# Mutational analysis of a nanobody against an endonuclease/exonuclease/phosphatase family protein

The target was an endonuclease/exonuclease/phosphatase family protein from Bacillaceae, and the sequence shown may be one domain of it. The binder was a nanobody of 125 residues.

Target sequence: MLKILTWNINKGGSLQRINSIGQQINKHSADIVLLSEYWCGDKGVELQKQLSEYGYDYIVTSNGQPKQNHLLFASRYPFDVIPSSYQREKNKERWLEIKLIQQDLHILGIHIPTSQDNKTFG

Starting nanobody sequence: QVQLVESGGGSVQAGGSLRLSCAASGQTSSLLSMGWFRQAPGKEREGVAALNTYDGKTYYADSVKGRFTVSLDNAKNTVYLQMNSLKPEDTALYYCAAGRTLLGKRIPKASFNYWGQGTQVTVSA

The predicted pose of the binder on its target:
């Protein structure tokens, strides 16, 4: 059975918190990890290194500007990214769909905007 | 945003060499991977050679190992592909690519967020 972990990491925080996040992900031993509010800075790089060290060899982030809240998938299994028309609009960083190749399973990650964000969503 | 500009493509006889260059500009500090893909007519775009920008670890398709070398000049934000012992089957449109994810074991297209326009490499028998 496929185990999926999802976690809103709120930009990651300190390096100590990044290490704690990595350790908790490793402890849960999920097959697929979906992070929301991932940021692409130095601490995001460190988290990716830890994920790779823990056996998540297949990582992708949502598209968009580096300094935004992104979605990140980390997987023990190979996947394809499924493109969508949503990637042409604002908030493309809030939508990320993968297809697990061997399992033939689609997983859609969404970071739904708040009411404030919802006024600009679309 | 990141812009990628390739150069160095052209025509060469089998057994020859070419060196491709790709200059990256814009918000390059978030890039974790850079490399090269190629697409021959009627075929899927395939990963050729790439590296992790953080530690310089390199990855190659089996078909090019020992013949191609990928390298990065951090000062110029430029990735190179040295192609030696070229064969007619290396003929393709070569794309520079850059991504915000570390490479693990493969050069998957999905790991790359930014793409150049491509440069043609043609190898005559």
């Amino acid at each position: 059975m496929l185990k999926i972990l999802t976690w809103n990491i709120n930009k990651g925080g300190s390096l100590q918190r990044i290490n704690s996040i990595g350790q908790q992900i490793n402890k849960h031993s999920a097959d697929i990890v979906l992070l929301s509010e991932y940021w692409c800075g130095d601490k995001g790089v460190e988290l990716q290194k830890q994920l790779s060290e823990y056996g998540y060899d297949y990582i992708v982030t949502s598209n968009g500007q580096p300094k935004q809240n992104h979605l990140l998938f980390a997987s023990r299994y190979p996947f394809d990214v499924i493109p969508s028309s949503y990637q042409r609009e604002k908030n493309k960083e809030r939508w990320l769909e993968i297809k697990l190749i061997q399992q033939d399973l689609h997983i859609l990650g969404i970071h739904i905007p708040t009411s404030q964000d919802n006024k600009t969503f679309g | 945003q990141v812009q990628l500009v390739e150069s160095g493509g052209g025509s060469v006889q089998a057994g020859g060499s070419l060196r491709l260059s790709c200059a990256a500009s814009g918000q390059t500090s978030s890039l974790l991977s850079m490399g090269w893909f190629r697409q021959a007519p009627g075929k899927e775009r395939e990963g050729v050679a790439a590296l992790n920008t953080y530690d310089g670890k390199t990855y190659y398709a089996d078909s090019v190992k020992g013949r191609f070398t990928v390298s990065l000049d951090n000062a110029k934000n430029t990735v190179y592909l040295q192609m030696n012992s070229l064969k007619p089957e290396d003929t393709a449109l070569y794309y520079c690519a850059a991504g915000r994810t570390l490479l693990g074991k493969r050069i998957p297209k999905a790991s790359f967020n930014y793409w150049g326009q491509g440069t043609q490499v043609t190898v005559s028998a």

Residues were numbered sequentially along each chain, so the nanobody positions do not follow an antibody numbering scheme. Every structure and every outcome described here was computed; nothing was measured in an assay.

## The site and the starting interface

The target site combined a helical face (V45, Q48, K49 and S52), neighbouring strands (D57 to T61, with F79 and V81) and loops that included S62, N63, Q65 and P66. It therefore offered greasy patches, an acidic residue at D57 and exposed backbone along the strand and loop.

In the starting model, CDR1 contributed L32, which lay against target V45. CDR2 contributed Y54, which covered V45 and K49. CDR3 did most of the work. The backbones of R100 and L102 each hydrogen-bonded to target Q48, and the R100 side chain bonded to the backbone of S62 and G64. T101 rested on Q48, I59 and V60, K105 formed a salt bridge with D57, and R106 lay along Y58. A110 touched V81, the S111 side chain bonded to the backbone of I59, and N113 bonded to N63.

Each mutant below was built on the parent sequence, meaning the best-ranked design at that point.

## L102->P

The first mutant carried a single CDR3 mutation, L102->P. It ranked worse, and the parent sequence was retained. L102 had bonded to target Q48 through its backbone and covered Q48 and K49 with its side chain. P102 could not be placed reliably in the model. Proline's backbone is stiffer and less able to hydrogen-bond, which probably cost this position its anchor.

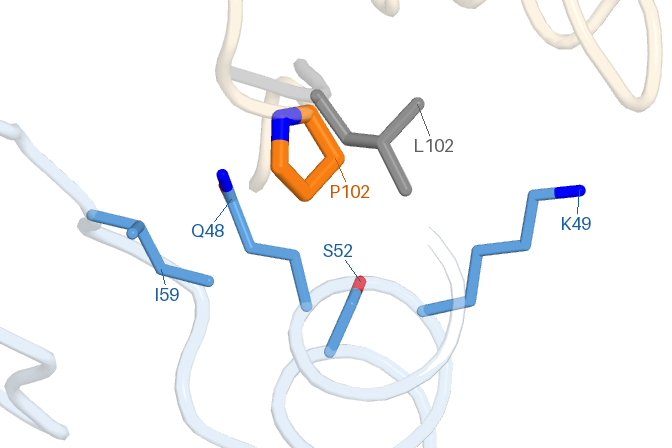
L102->P, with target residues Q48, K49, S52 and I59. Only one of the repeated predictions is pictured each time, with dashes for its possible hydrogen bonds; the text counts only contacts that most of the models share.

## L32->F with T101->Q

This mutant paired L32->F in CDR1 with T101->Q in CDR3. The pair was predicted to destabilize the complex, and the parent sequence stood. L32 had sat against target V45, and T101 against Q48, I59 and V60; neither replacement settled into a dependable position. Both new side chains were bulkier, so crowding is a possible reason, but the two effects cannot be separated.

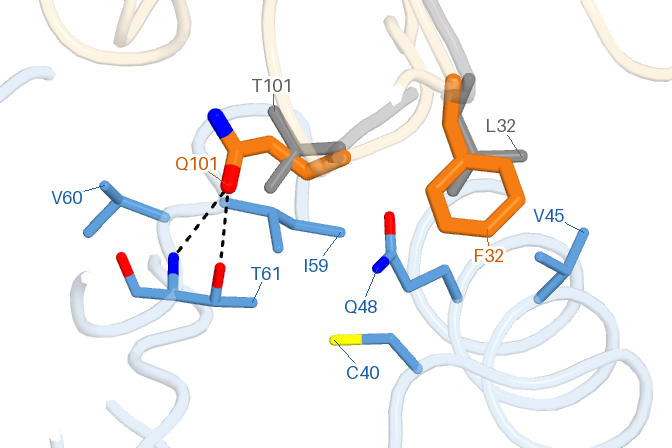
T101->Q and L32->F, with target residues C40, V45, Q48, I59, V60 and T61.

## L32->A with N113->D

Here L32->A was combined with N113->D, in CDR3. Predicted affinity fell, and neither mutation was kept. The parent's L32 covered V45, while N113 hydrogen-bonded to target N63. Neither A32 nor D113 was modelled with confidence. Alanine offers V45 much less greasy surface, a plausible contribution to the loss, though the share due to N113->D is unknown.

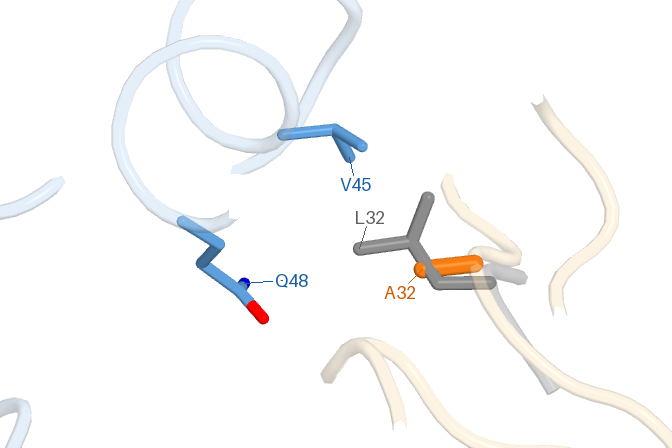
L32->A, with target residues V45 and Q48.

## S30->P with Y114->T

The next mutant joined S30->P in CDR1 to Y114->T near the end of CDR3. Its rank was essentially unchanged, and the parent sequence was retained. S30 had only grazed target C40 and P66, and P30 made equally light contact with C40 and V45. Y114 had brushed G64, whereas T114 had no steady partner. With so little contact at stake in the parent, a neutral result is unsurprising.

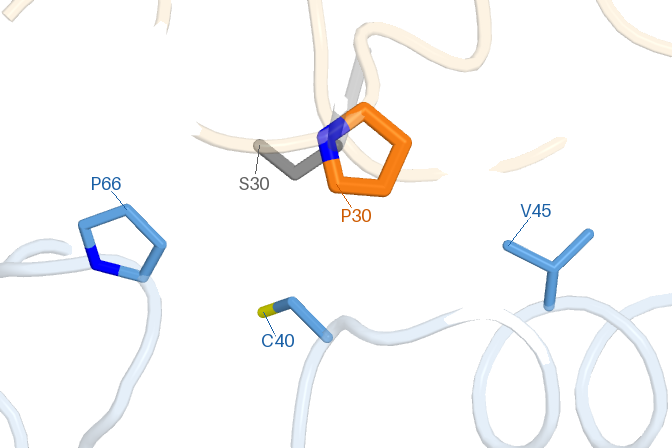
S30->P, with target residues C40, V45 and P66.

## Y54->F

Y54->F removed a single hydroxyl group from CDR2. The mutant ranked level with the parent sequence, which was not replaced. Y54 had spanned V45 and K49; F54 kept only K49. Elsewhere, R100 lost its bond to the backbone of S62, and T101 lost its contact with I59. The ring was preserved, which may be why the change was tolerated.

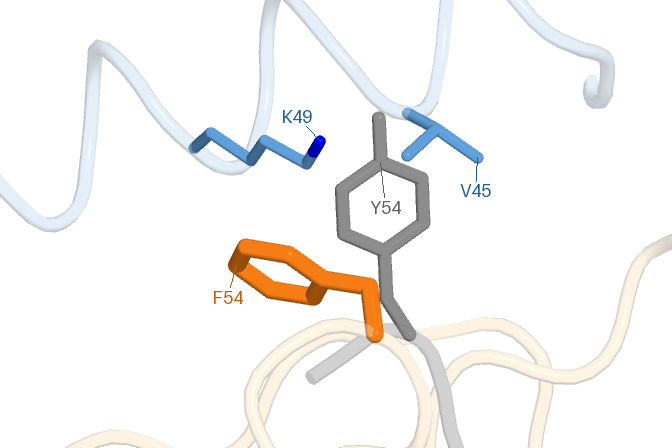
Y54->F, with target residues V45 and K49.

## L32->K

L32->K, made alone, put a positive charge where leucine had met target V45. The mutant ranked worse, and L32 was kept. K32 found no reliable position in the model. A charged side chain is a poor match for the greasy surface of V45, which probably explains the predicted loss.

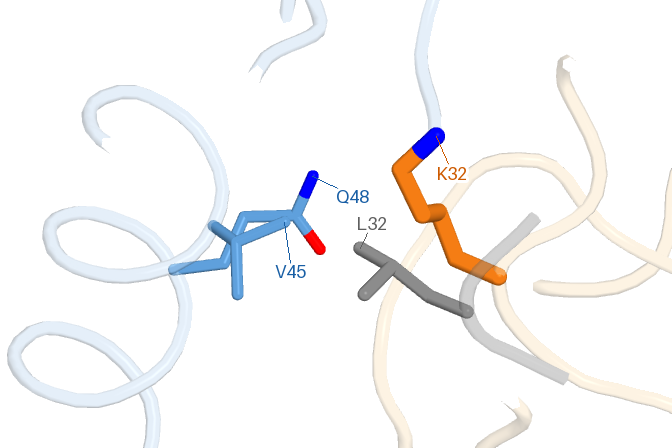
L32->K, with target residues V45 and Q48.

## S111->K

S111->K replaced a small polar side chain in CDR3 with a long, charged one. The predicted loss was large, and the parent sequence stood. The S111 side chain had hydrogen-bonded to the backbone of I59, on a target strand. K111 was not placed with any confidence. The likeliest reason is size: lysine is far bulkier than the serine that had fitted there.

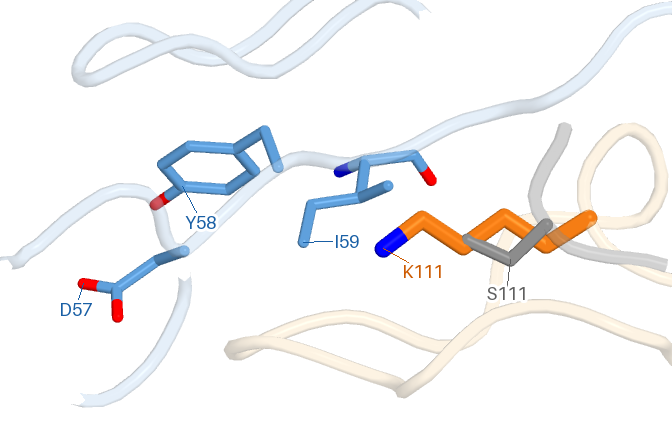
S111->K, with target residues D57, Y58 and I59.

## R106->L

R106->L exchanged a charged CDR3 side chain for a greasy one. Predicted affinity was about the same, so the parent sequence did not change. R106 had lain against target Y58, and L106 did likewise. Since the parent's R106 made no modelled salt bridge, removing its charge probably cost little.

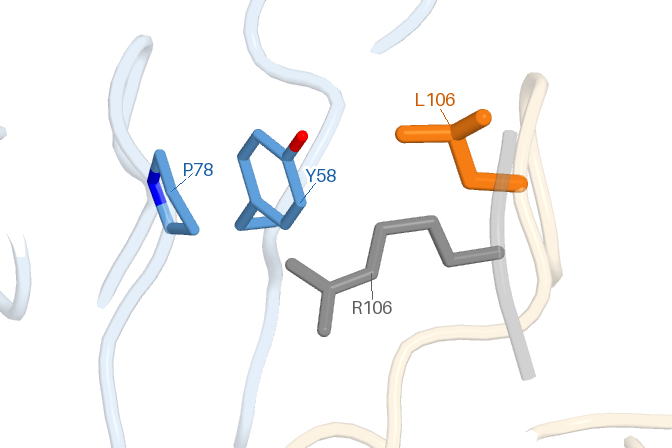
R106->L, with target residues Y58 and P78.

## G104->K

G104->K gave a bare CDR3 position a long side chain. The mutant neither gained nor lost appreciably in rank, and G104 was retained. G104 had made only slight contact with target D57, while K104 reached S52. L102 also gained contact with V45, and N113 a bond to the backbone of T61, but K105 no longer lay against D57. These mixed changes may have offset one another.

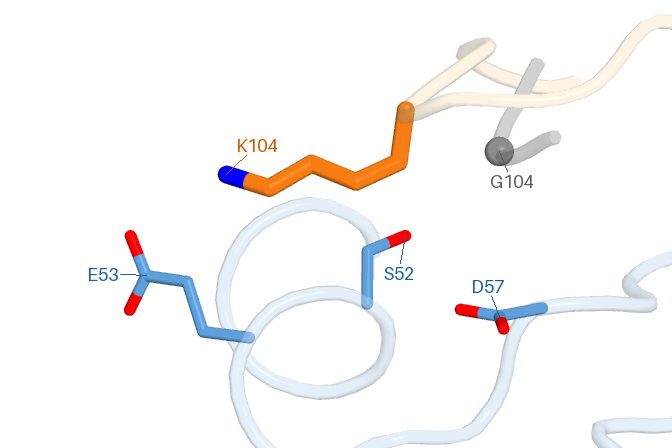
G104->K, with target residues S52, E53 and D57.

## R100->F with K109->L

This mutant combined R100->F with K109->L, both in CDR3. Its rank was nearly identical to the parent's, and neither mutation was adopted. R100 had bonded to the backbone of S62 and G64 through its side chain; F100 lost those bonds but kept the backbone bond to Q48 and the contact with C40, and added P66. K109 had no steady contact before or after. K105 gained contact with Y58, and R106 gained a salt bridge with D80 and a bond to the backbone of F79, while T101 lost V60. The new contacts may have compensated for the lost ones.

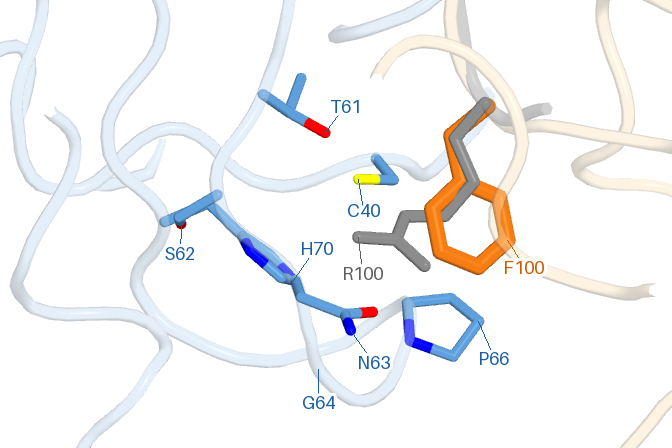
R100->F, with target residues C40, T61, S62, N63, G64, P66 and H70.

## T101->S with K105->R

T101->S and K105->R were introduced together in CDR3. The mutant ranked better, and both mutations were carried forward in a new parent sequence. T101 had rested on Q48, I59 and V60; S101 touched only I59 but hydrogen-bonded to its backbone. K105 had both touched D57 and formed a salt bridge with it, and R105 kept the salt bridge. The new polar bond and the conserved positive charge are consistent with the gain, but neither mutation can be credited alone.

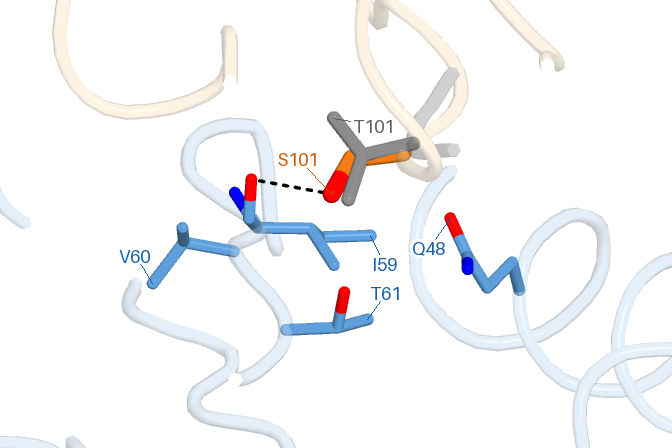
T101->S, with target residues Q48, I59, V60 and T61.

## L32->M

L32->M, the mildest change of size and character tried at this position, was made on the new parent. The mutant ranked far worse, and L32 was retained. Locally, M32 still covered V45 and even added Q48, so its own contacts do not explain the result. The losses lay elsewhere: S30 left P66, Y54 left V45, and the salt bridge between R105 and D57 disappeared.

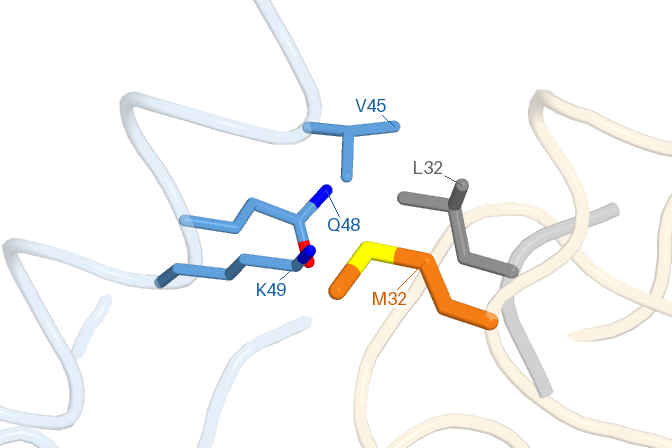
L32->M, with target residues V45, Q48 and K49.

## S111->R with Y114->F

In this mutant, S111->R accompanied Y114->F. Together they were predicted to destabilize the complex severely, and the parent sequence was unchanged. The S111 side chain had bonded to the backbone of I59, and Y114 had made slight contact with G64. Neither R111 nor F114 was reliably placed. Arginine, like lysine, is much larger than serine, a probable source of trouble, although Y114->F may have contributed.

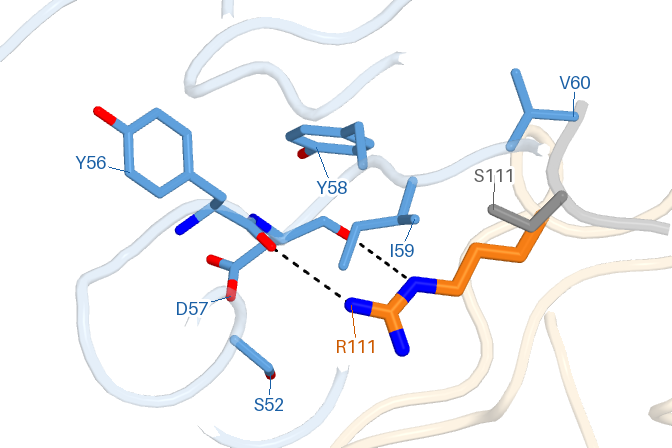
S111->R, with target residues S52, Y56, D57, Y58, I59 and V60.

## Q27->V with L102->P

Q27->V, in CDR1, was tested alongside a second use of L102->P. The mutant ranked worse, and both original residues were kept. Q27 had rested on target P66, and V27 touched nothing steadily. This time P102 was placed, against Q48, S52 and I59, but without the backbone bond to Q48. S101 gained a bond to Q48, while S30 lost P66 and Y54 lost V45. The missing backbone bond is a likely factor, but the pairing leaves its weight uncertain.

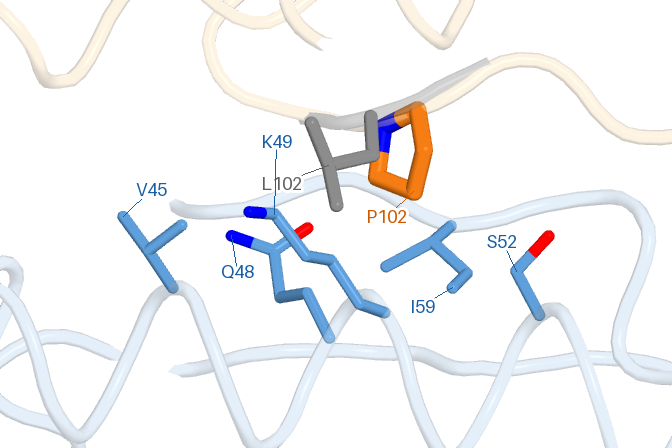
L102->P, with target residues V45, Q48, K49, S52 and I59.

## S30->D

S30->D placed a negative charge in CDR1. Predicted affinity rose, and D30 was carried forward. In the parent sequence S30 had rested on target P66; D30 touched both C40 and P66. The wider contact fits the gain, but the contacts do not show what the charge itself contributed.

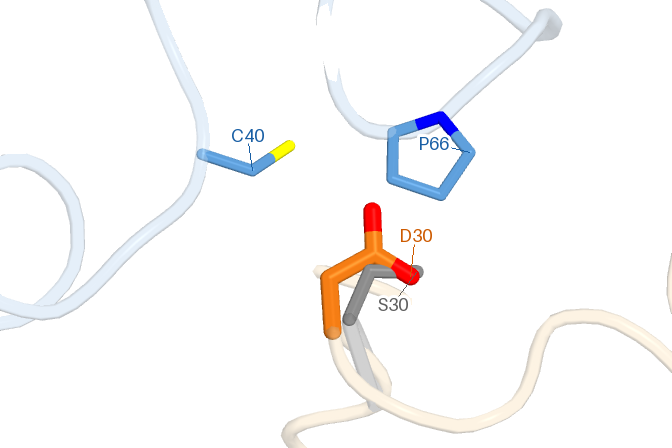
S30->D, with target residues C40 and P66.

## L102->N with A110->S

L102->N and A110->S were made together in CDR3. The mutant ranked better, and both mutations entered the parent sequence. N102 gave up V45 but kept Q48, K49 and the backbone bond to Q48, and added a hydrogen bond to S52. A110 had touched F79 and D80; S110 kept F79, bonding to its backbone as well. N113 lost its bonds to N63 and the backbone of T61. Two new polar bonds plausibly outweighed those losses, though the mutations were not tested separately.

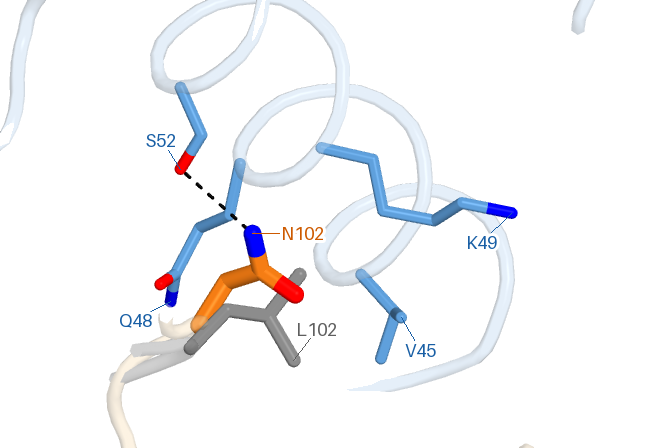
L102->N, with target residues V45, Q48, K49 and S52.

## The final design

The last mutant was the best design overall. It carried S30->D, T101->S, L102->N, K105->R and A110->S, and ranked far better than the starting nanobody.

Final nanobody sequence: QVQLVESGGGSVQAGGSLRLSCAASGQTSDLLSMGWFRQAPGKEREGVAALNTYDGKTYYADSVKGRFTVSLDNAKNTVYLQMNSLKPEDTALYYCAAGRSNLGRRIPKSSFNYWGQGTQVTVSA

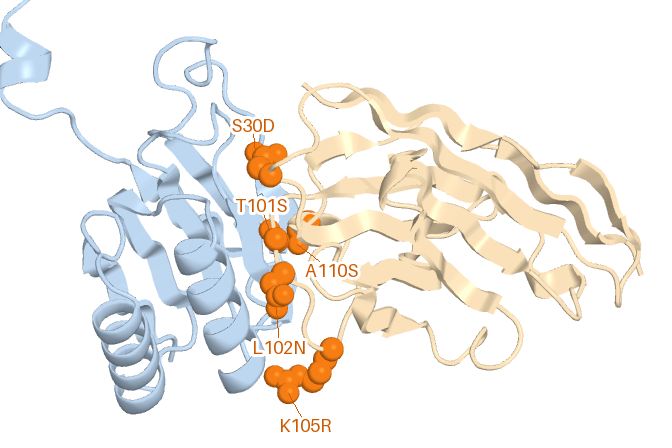
The whole final complex, with the target in pale blue, the nanobody in pale orange and the side chains that differ from the start as orange spheres.

## What this target wants from a binder

The predictions favor a leucine at position 32, set against target V45. Phenylalanine, alanine, lysine and methionine all ranked worse there, although the first two were tested only with partner mutations. Nearby, an aromatic ring at 54 suited V45 and K49, with or without its hydroxyl. At position 30, aspartate was favored beside P66.

Along the target strand, small polar side chains that bond to exposed backbone were favored. S111 met I59 this way, and long, charged replacements were strongly disfavored, with lysine giving the clearer evidence because it was tested alone. S101 also bonded to I59, and S110 to F79, but each arrived with a partner, so their individual value remains open.

Position 102 appeared to need a backbone free to bond to Q48: proline ranked worse both times, while asparagine, which kept that bond and reached S52, appeared in a better-ranked pair. Opposite D57, a positive charge at 105 was present in every parent sequence, but arginine's advantage over lysine was never isolated.

Other positions looked more forgiving. G104->K and R106->L changed little, as did R100->F alongside K109->L. Those tests preceded the later mutations, however, and in the final model R106 formed a salt bridge with D57 and R100 bonded to T61, N63 and the backbone of S62. Their tolerance should not be assumed to persist. Overall, the predictions favor keeping the greasy contact at V45, matching D57 with positive charge, and avoiding bulk at 111 and proline at 102.